The binder covered a mixed surface on a DUF1857 family protein: a helical face rich in aromatic side chains, an adjoining hydrophobic patch on the strands, and loops bearing histidines and charged residues.

Target sequence: MQFEHLIQINDLTQMLTPLLTRQQLWQGLVYRAESPMAFMDHVDEVTLLERGPDWVQRKMVMGKLTVTDKIQYERETRVHYHTEASAEHGGGQMIMKIEEPSPEALFVRFTYITPHPDSPDPETAHYLEFLKSAWRETDIDTVRKIRELAASGQLG

Starting minibinder, 71 residues: MLTRLERFNRIAVAPVAQGFPIDQAPETNPEITEEDVKELKRLLIKVNEEGELSEEELDEFEYFVKKFFGR

Initially, binder helix 1 lay against target His42, Phe130 and Ala134, helix 3 covered target His126, Tyr127 and Phe130, and helix 4 reached target Lys64. All structures and outcomes were computed, and none was confirmed by experiment. Each variant carried one binder edit and was compared with the baseline, the best design up to that point.

## Gln18 to isoleucine

With isoleucine in place of Gln18, predicted binding was much weaker. The glutamine had only grazed target His89, and the variant could not be placed reliably on the target, so the contacts left the loss unexplained.

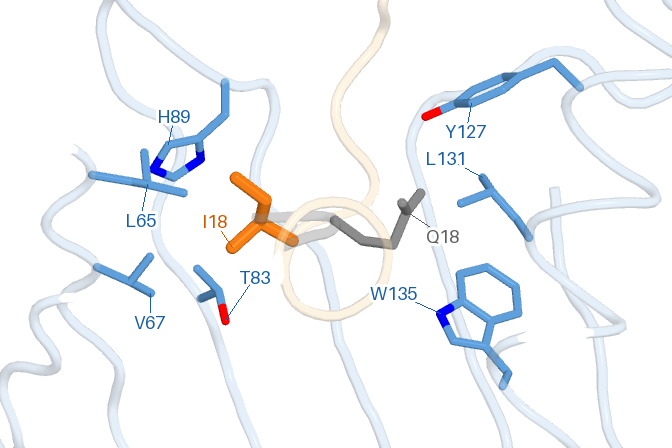
Isoleucine (orange) in place of Gln18 (gray), with target residues in blue, including His89, Leu131 and Trp135. Here and below, any dashes link polar atoms that lie close in one sampled model; the text goes by what most predictions agree on, which may be fewer bonds.

## Ala14 to glycine

Glycine in place of Ala14 gave a far better predicted binder, which became the baseline. Packing against target His42 dwindled to a light touch, while binder Gln18 gained a backbone hydrogen bond to target His89 and binder Arg71 settled against target Met62 and Gly63. Removing the methyl group may have let the binder reseat.

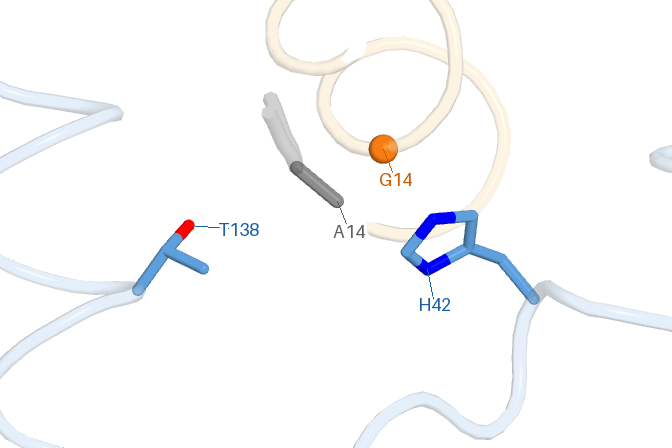
Glycine in place of Ala14, with target His42 and Thr138.

## Phe68 to aspartate

Aspartate in place of Phe68 made a much poorer predicted binder. The ring had scarcely met target Lys64, yet no dependable complex emerged without it. Exchanging a hydrophobic ring for a charge may have disturbed the binder's own packing.

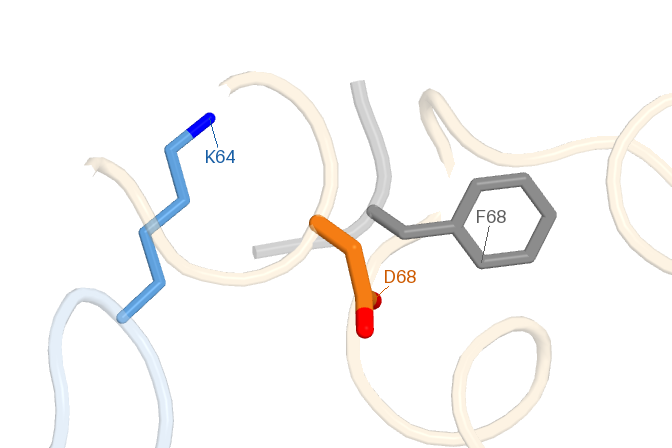
Aspartate in place of Phe68, with target Lys64.

## Pro15 to tyrosine

The variant with tyrosine in place of Pro15 was expected to be a much stronger binder and was carried forward. Tyrosine kept proline's contacts with target His42 and Leu65 and added Met62. Binder Ile11, Val13 and Val16 gained packing against target His42, Ala134 and Phe130, respectively, although binder Phe69 and Arg71 lost contacts along target Met62 to Lys64. The ring probably filled the hydrophobic patch better, and removing proline may also have relaxed helix 1.

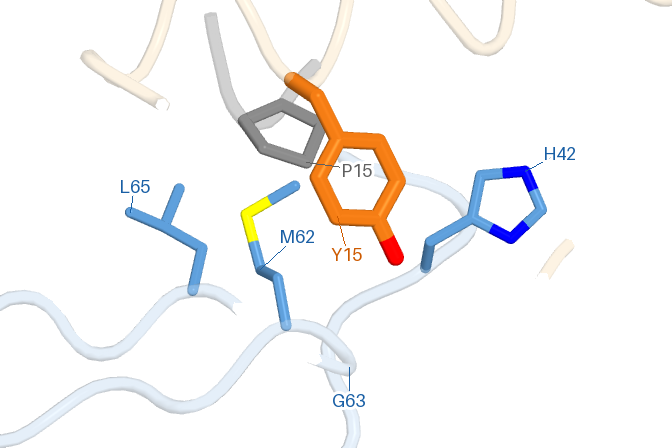
Tyrosine in place of Pro15, with target His42, Met62, Gly63 and Leu65.

## Lys41 to isoleucine

Predicted binding was weaker with isoleucine in place of Lys41. Either side chain rested on target Tyr127, but binder Ile45 lost its contact with that ring, and binder Ile11 left target His42. A branched residue in helix 3 may have shifted the wider interface.

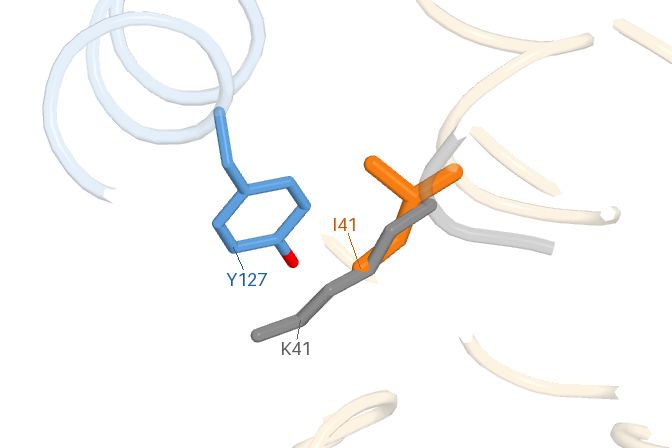
Isoleucine in place of Lys41, with target Tyr127.

## Arg10 to asparagine

Asparagine in place of Arg10 left predicted binding about the same, and the baseline stood. A salt bridge from helix 1 to target Asp41 gave way to a faint contact with target Glu137, suggesting that the bridge was dispensable.

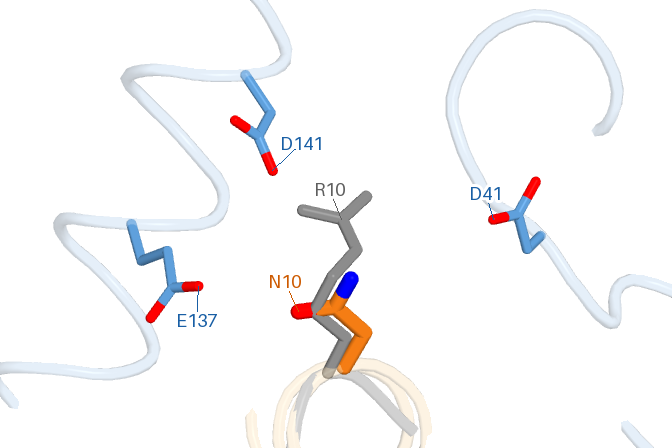
Asparagine in place of Arg10, with target Asp41, Glu137 and Asp141.

## Lys41 to phenylalanine

Phenylalanine in place of Lys41 produced a far poorer predicted binder. The ring reached target His126 as well as Tyr127, but helix 1 lost packing from Ile11, Val13 and Gln18 to target His42, Phe130 and Met40, respectively. Both hydrophobic replacements thus altered distant contacts, so flexible, charged lysine may have better suited the binder's overall seating.

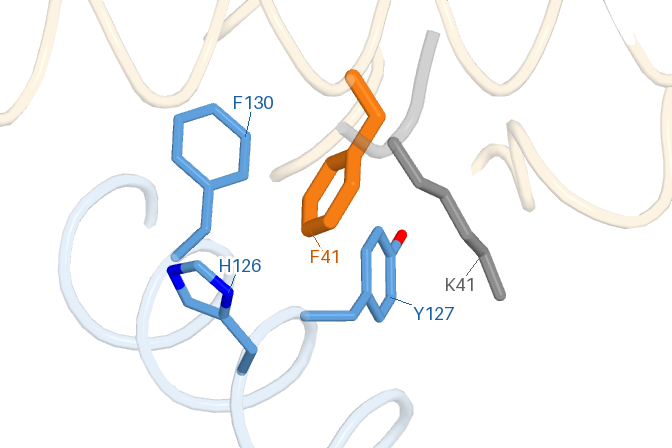
Phenylalanine in place of Lys41, with target His126, Tyr127 and Phe130.

## Gly70 to glutamate

With glutamate in place of Gly70, predicted binding hardly changed, and the edit was not kept. This position in the binder's tail only brushed target Lys64 in either form, and the opposite charges formed no salt bridge.

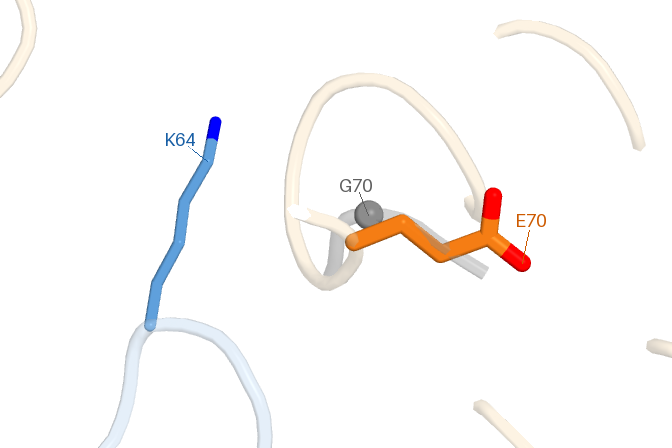
Glutamate in place of Gly70, with target Lys64.

## Gln18 to valine

Valine in place of Gln18 gave a comparable predicted binder and was not adopted. By now the glutamine lay against target Met40 and Met62, whereas valine met Met60 and Met62. Both made the backbone hydrogen bond to target His89, so exchanging one methionine contact for another appeared to be an even trade.

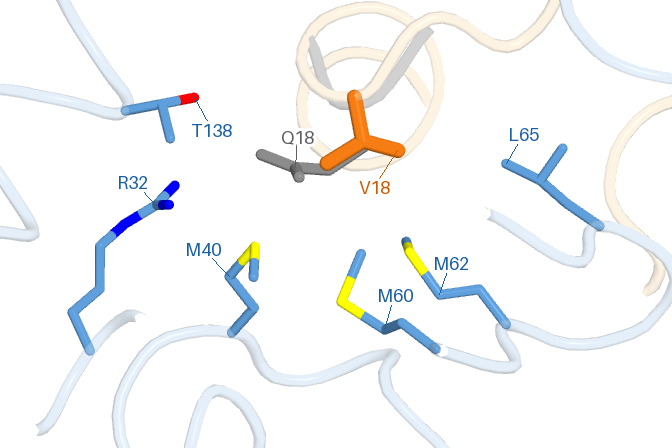
Valine in place of Gln18, with target residues including Met40, Met60 and Met62.

## Asn9 to arginine

Predicted binding was stronger with arginine in place of Asn9, and this variant became the baseline. Asparagine had no lasting target contact, but the longer, positive arginine reached from helix 1 to form a salt bridge with target Glu137. Binder Arg10 lost its bridge to target Asp41, while binder Val16 and Gln18 gained packing against target Leu131 and Met60, respectively, which may have contributed.

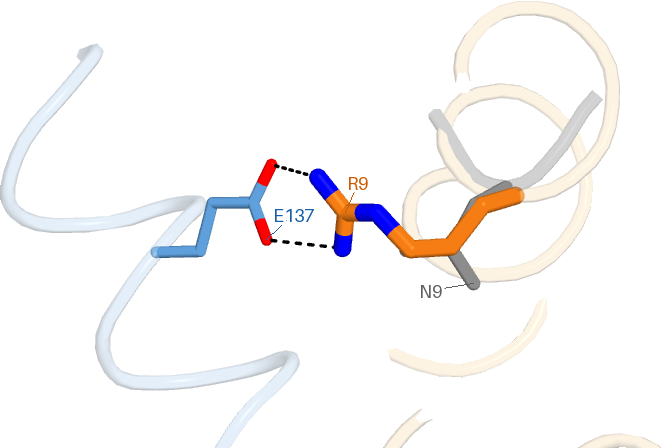
Arginine in place of Asn9, with target Glu137.

## Gly14 to glutamine

Glutamine in place of Gly14 made little difference to predicted binding, so glycine stayed. Where glycine had skimmed target Met62, glutamine hydrogen-bonded to target Asp41, and binder Arg10 gained salt bridges to target Glu137 and Asp141. Tolerance of this larger residue argued against a strict need for glycine, at least on this baseline.

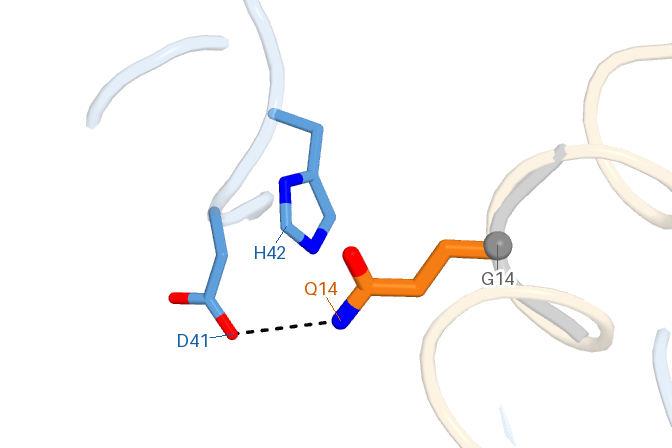
Glutamine in place of Gly14, with target Asp41 and His42.

## Glu60 to arginine

The variant with arginine in place of Glu60 was expected to bind about as well as the baseline and was set aside. Neither residue engaged the target steadily from helix 4, which probably explained why reversing the charge mattered so little.

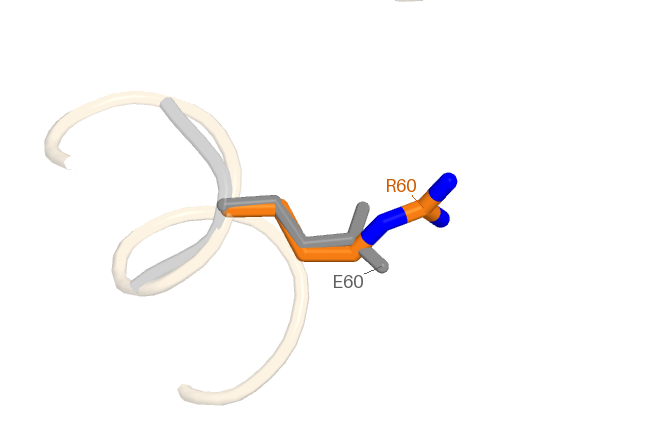
Arginine in place of Glu60, with no target residue near enough to be drawn.

## Tyr15 to phenylalanine

With phenylalanine in place of Tyr15, predicted binding was essentially unchanged, and tyrosine was retained. The ring still lay against target His42 and Met62, though no longer Leu65. The aromatic ring therefore seemed more important than the hydroxyl group.

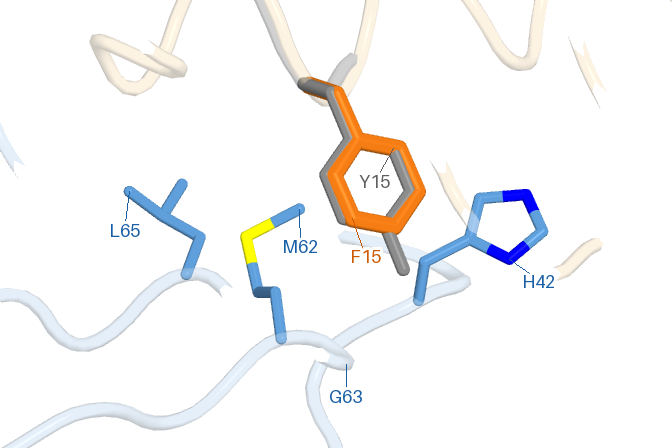
Phenylalanine in place of Tyr15, with target His42, Met62, Gly63 and Leu65.

## Asn48 to valine

Valine in place of Asn48 was expected to make a much weaker binder. Packing against target Phe130 survived, but the nonpolar side chain could not reproduce asparagine's hydrogen bond to target Ser133. That bond probably anchored helix 3, although valine's branched shape may also have fitted poorly.

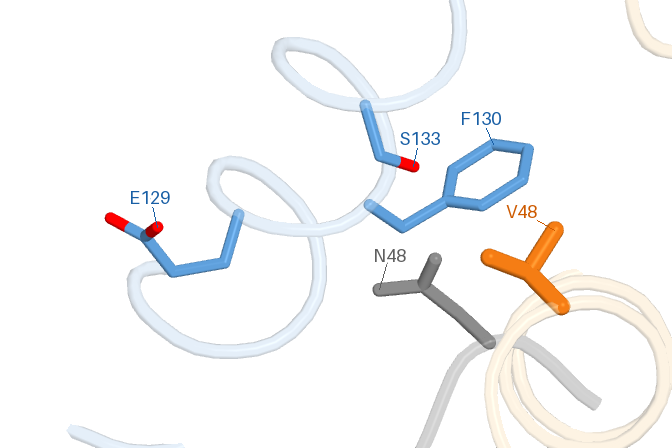
Valine in place of Asn48, with target Glu129, Phe130 and Ser133.

## Arg9 to tryptophan

Tryptophan in place of Arg9 yielded a similar predicted binder, and arginine remained. The indole replaced the salt bridge to target Glu137 with a hydrogen bond and leaned on target Phe130, while binder Val13, Val16 and Ile22 each lost a packing contact. Reaching Glu137, which asparagine had not done, may have mattered more than charge.

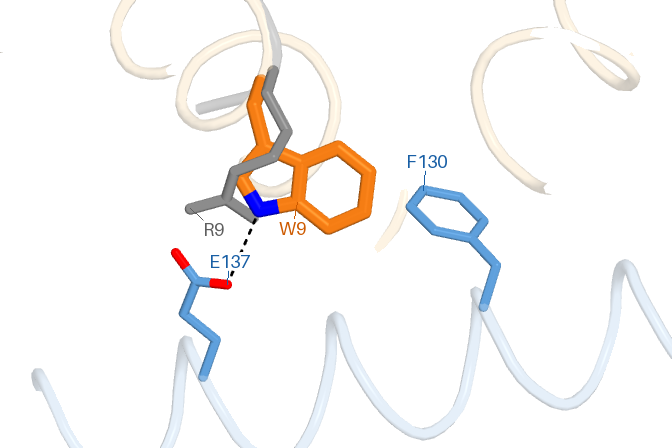
Tryptophan in place of Arg9, with target Phe130 and Glu137.

## Gln18 to valine alongside Arg9

Valine in place of Gln18, now on the baseline containing Arg9, again left predicted binding level and was not kept. It preserved contacts with target Met60, Met62 and His89, but not Met40. Since the chemically similar isoleucine had fared so badly in the starting design, tolerance here may have depended on the intervening helix 1 edits.

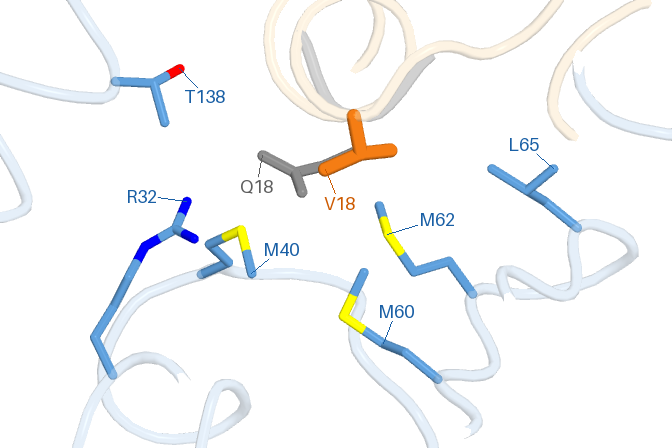
Valine in place of Gln18, with target residues including Met40, Met60, Met62 and Leu65.

## Phe69 to glutamate

Predicted binding was far weaker with glutamate in place of Phe69. Both residues made only glancing contact with the target loop around Lys64, but binder Tyr15 lost its packing against target Leu65. Phe15 had lacked that contact without penalty, so a likelier cause was loss of hydrophobic support within the binder.

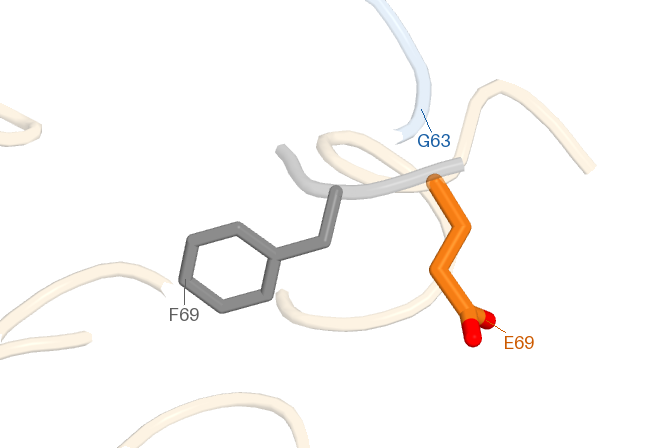
Glutamate in place of Phe69, with target Gly63 and the old binder superimposed on the new pose.

## Tyr15 to arginine

Arginine in place of Tyr15 resulted in a much poorer predicted binder. It lay against target His42 and Met62 and hydrogen-bonded to their backbones, but missed Leu65. Binder Val16 and Gln18 also lost target Leu131 and Met60, respectively. A charged group apparently suited this largely hydrophobic patch less well than either aromatic ring.

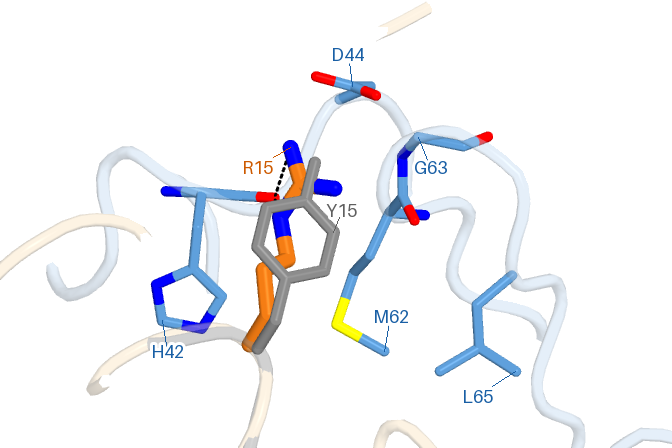
Arginine in place of Tyr15, with target His42, Asp44, Met62, Gly63 and Leu65.

## The resulting design

The best design combined glycine in place of Ala14, tyrosine in place of Pro15 and arginine in place of Asn9, all in helix 1. It was expected to be a far stronger binder than the starting design, and its interface was modelled with confidence.

Final sequence: MLTRLERFRRIAVGYVAQGFPIDQAPETNPEITEEDVKELKRLLIKVNEEGELSEEELDEFEYFVKKFFGR

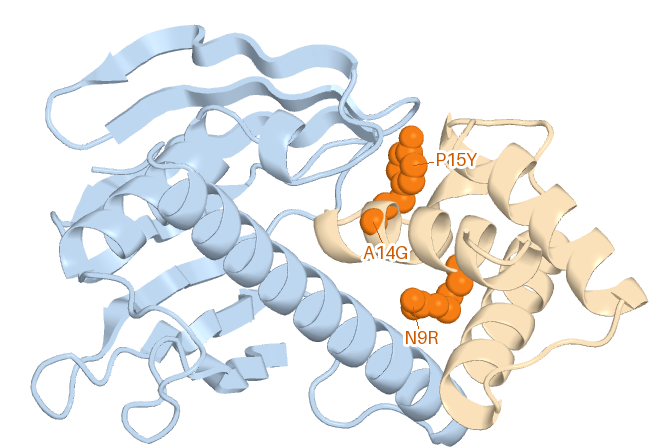
The final complex, with the target in pale blue, the binder in pale orange and side chains that differ from the start as orange spheres.

## What the predictions favored

On binder helix 1, the predictions favored an aromatic ring at position 15 against target His42 and Met62, and a long side chain at position 9 able to bond with target Glu137. Glycine was preferred to alanine at position 14, with glutamine later matching it. In the later baselines, position 18 accepted glutamine or valine beside the target methionines. Binder Val13, Val16, Leu44 and Ile45 supplied hydrophobic cover around target Tyr127 and Phe130, though they were never edited.

On helix 3, the predictions favored keeping Lys41 against target Tyr127 and Asn48 hydrogen-bonded to target Ser133. They disfavored hydrophobic replacements at those two binder positions, arginine at position 15, acidic residues in place of Phe68 or Phe69 and, at least in the starting design, isoleucine at position 18.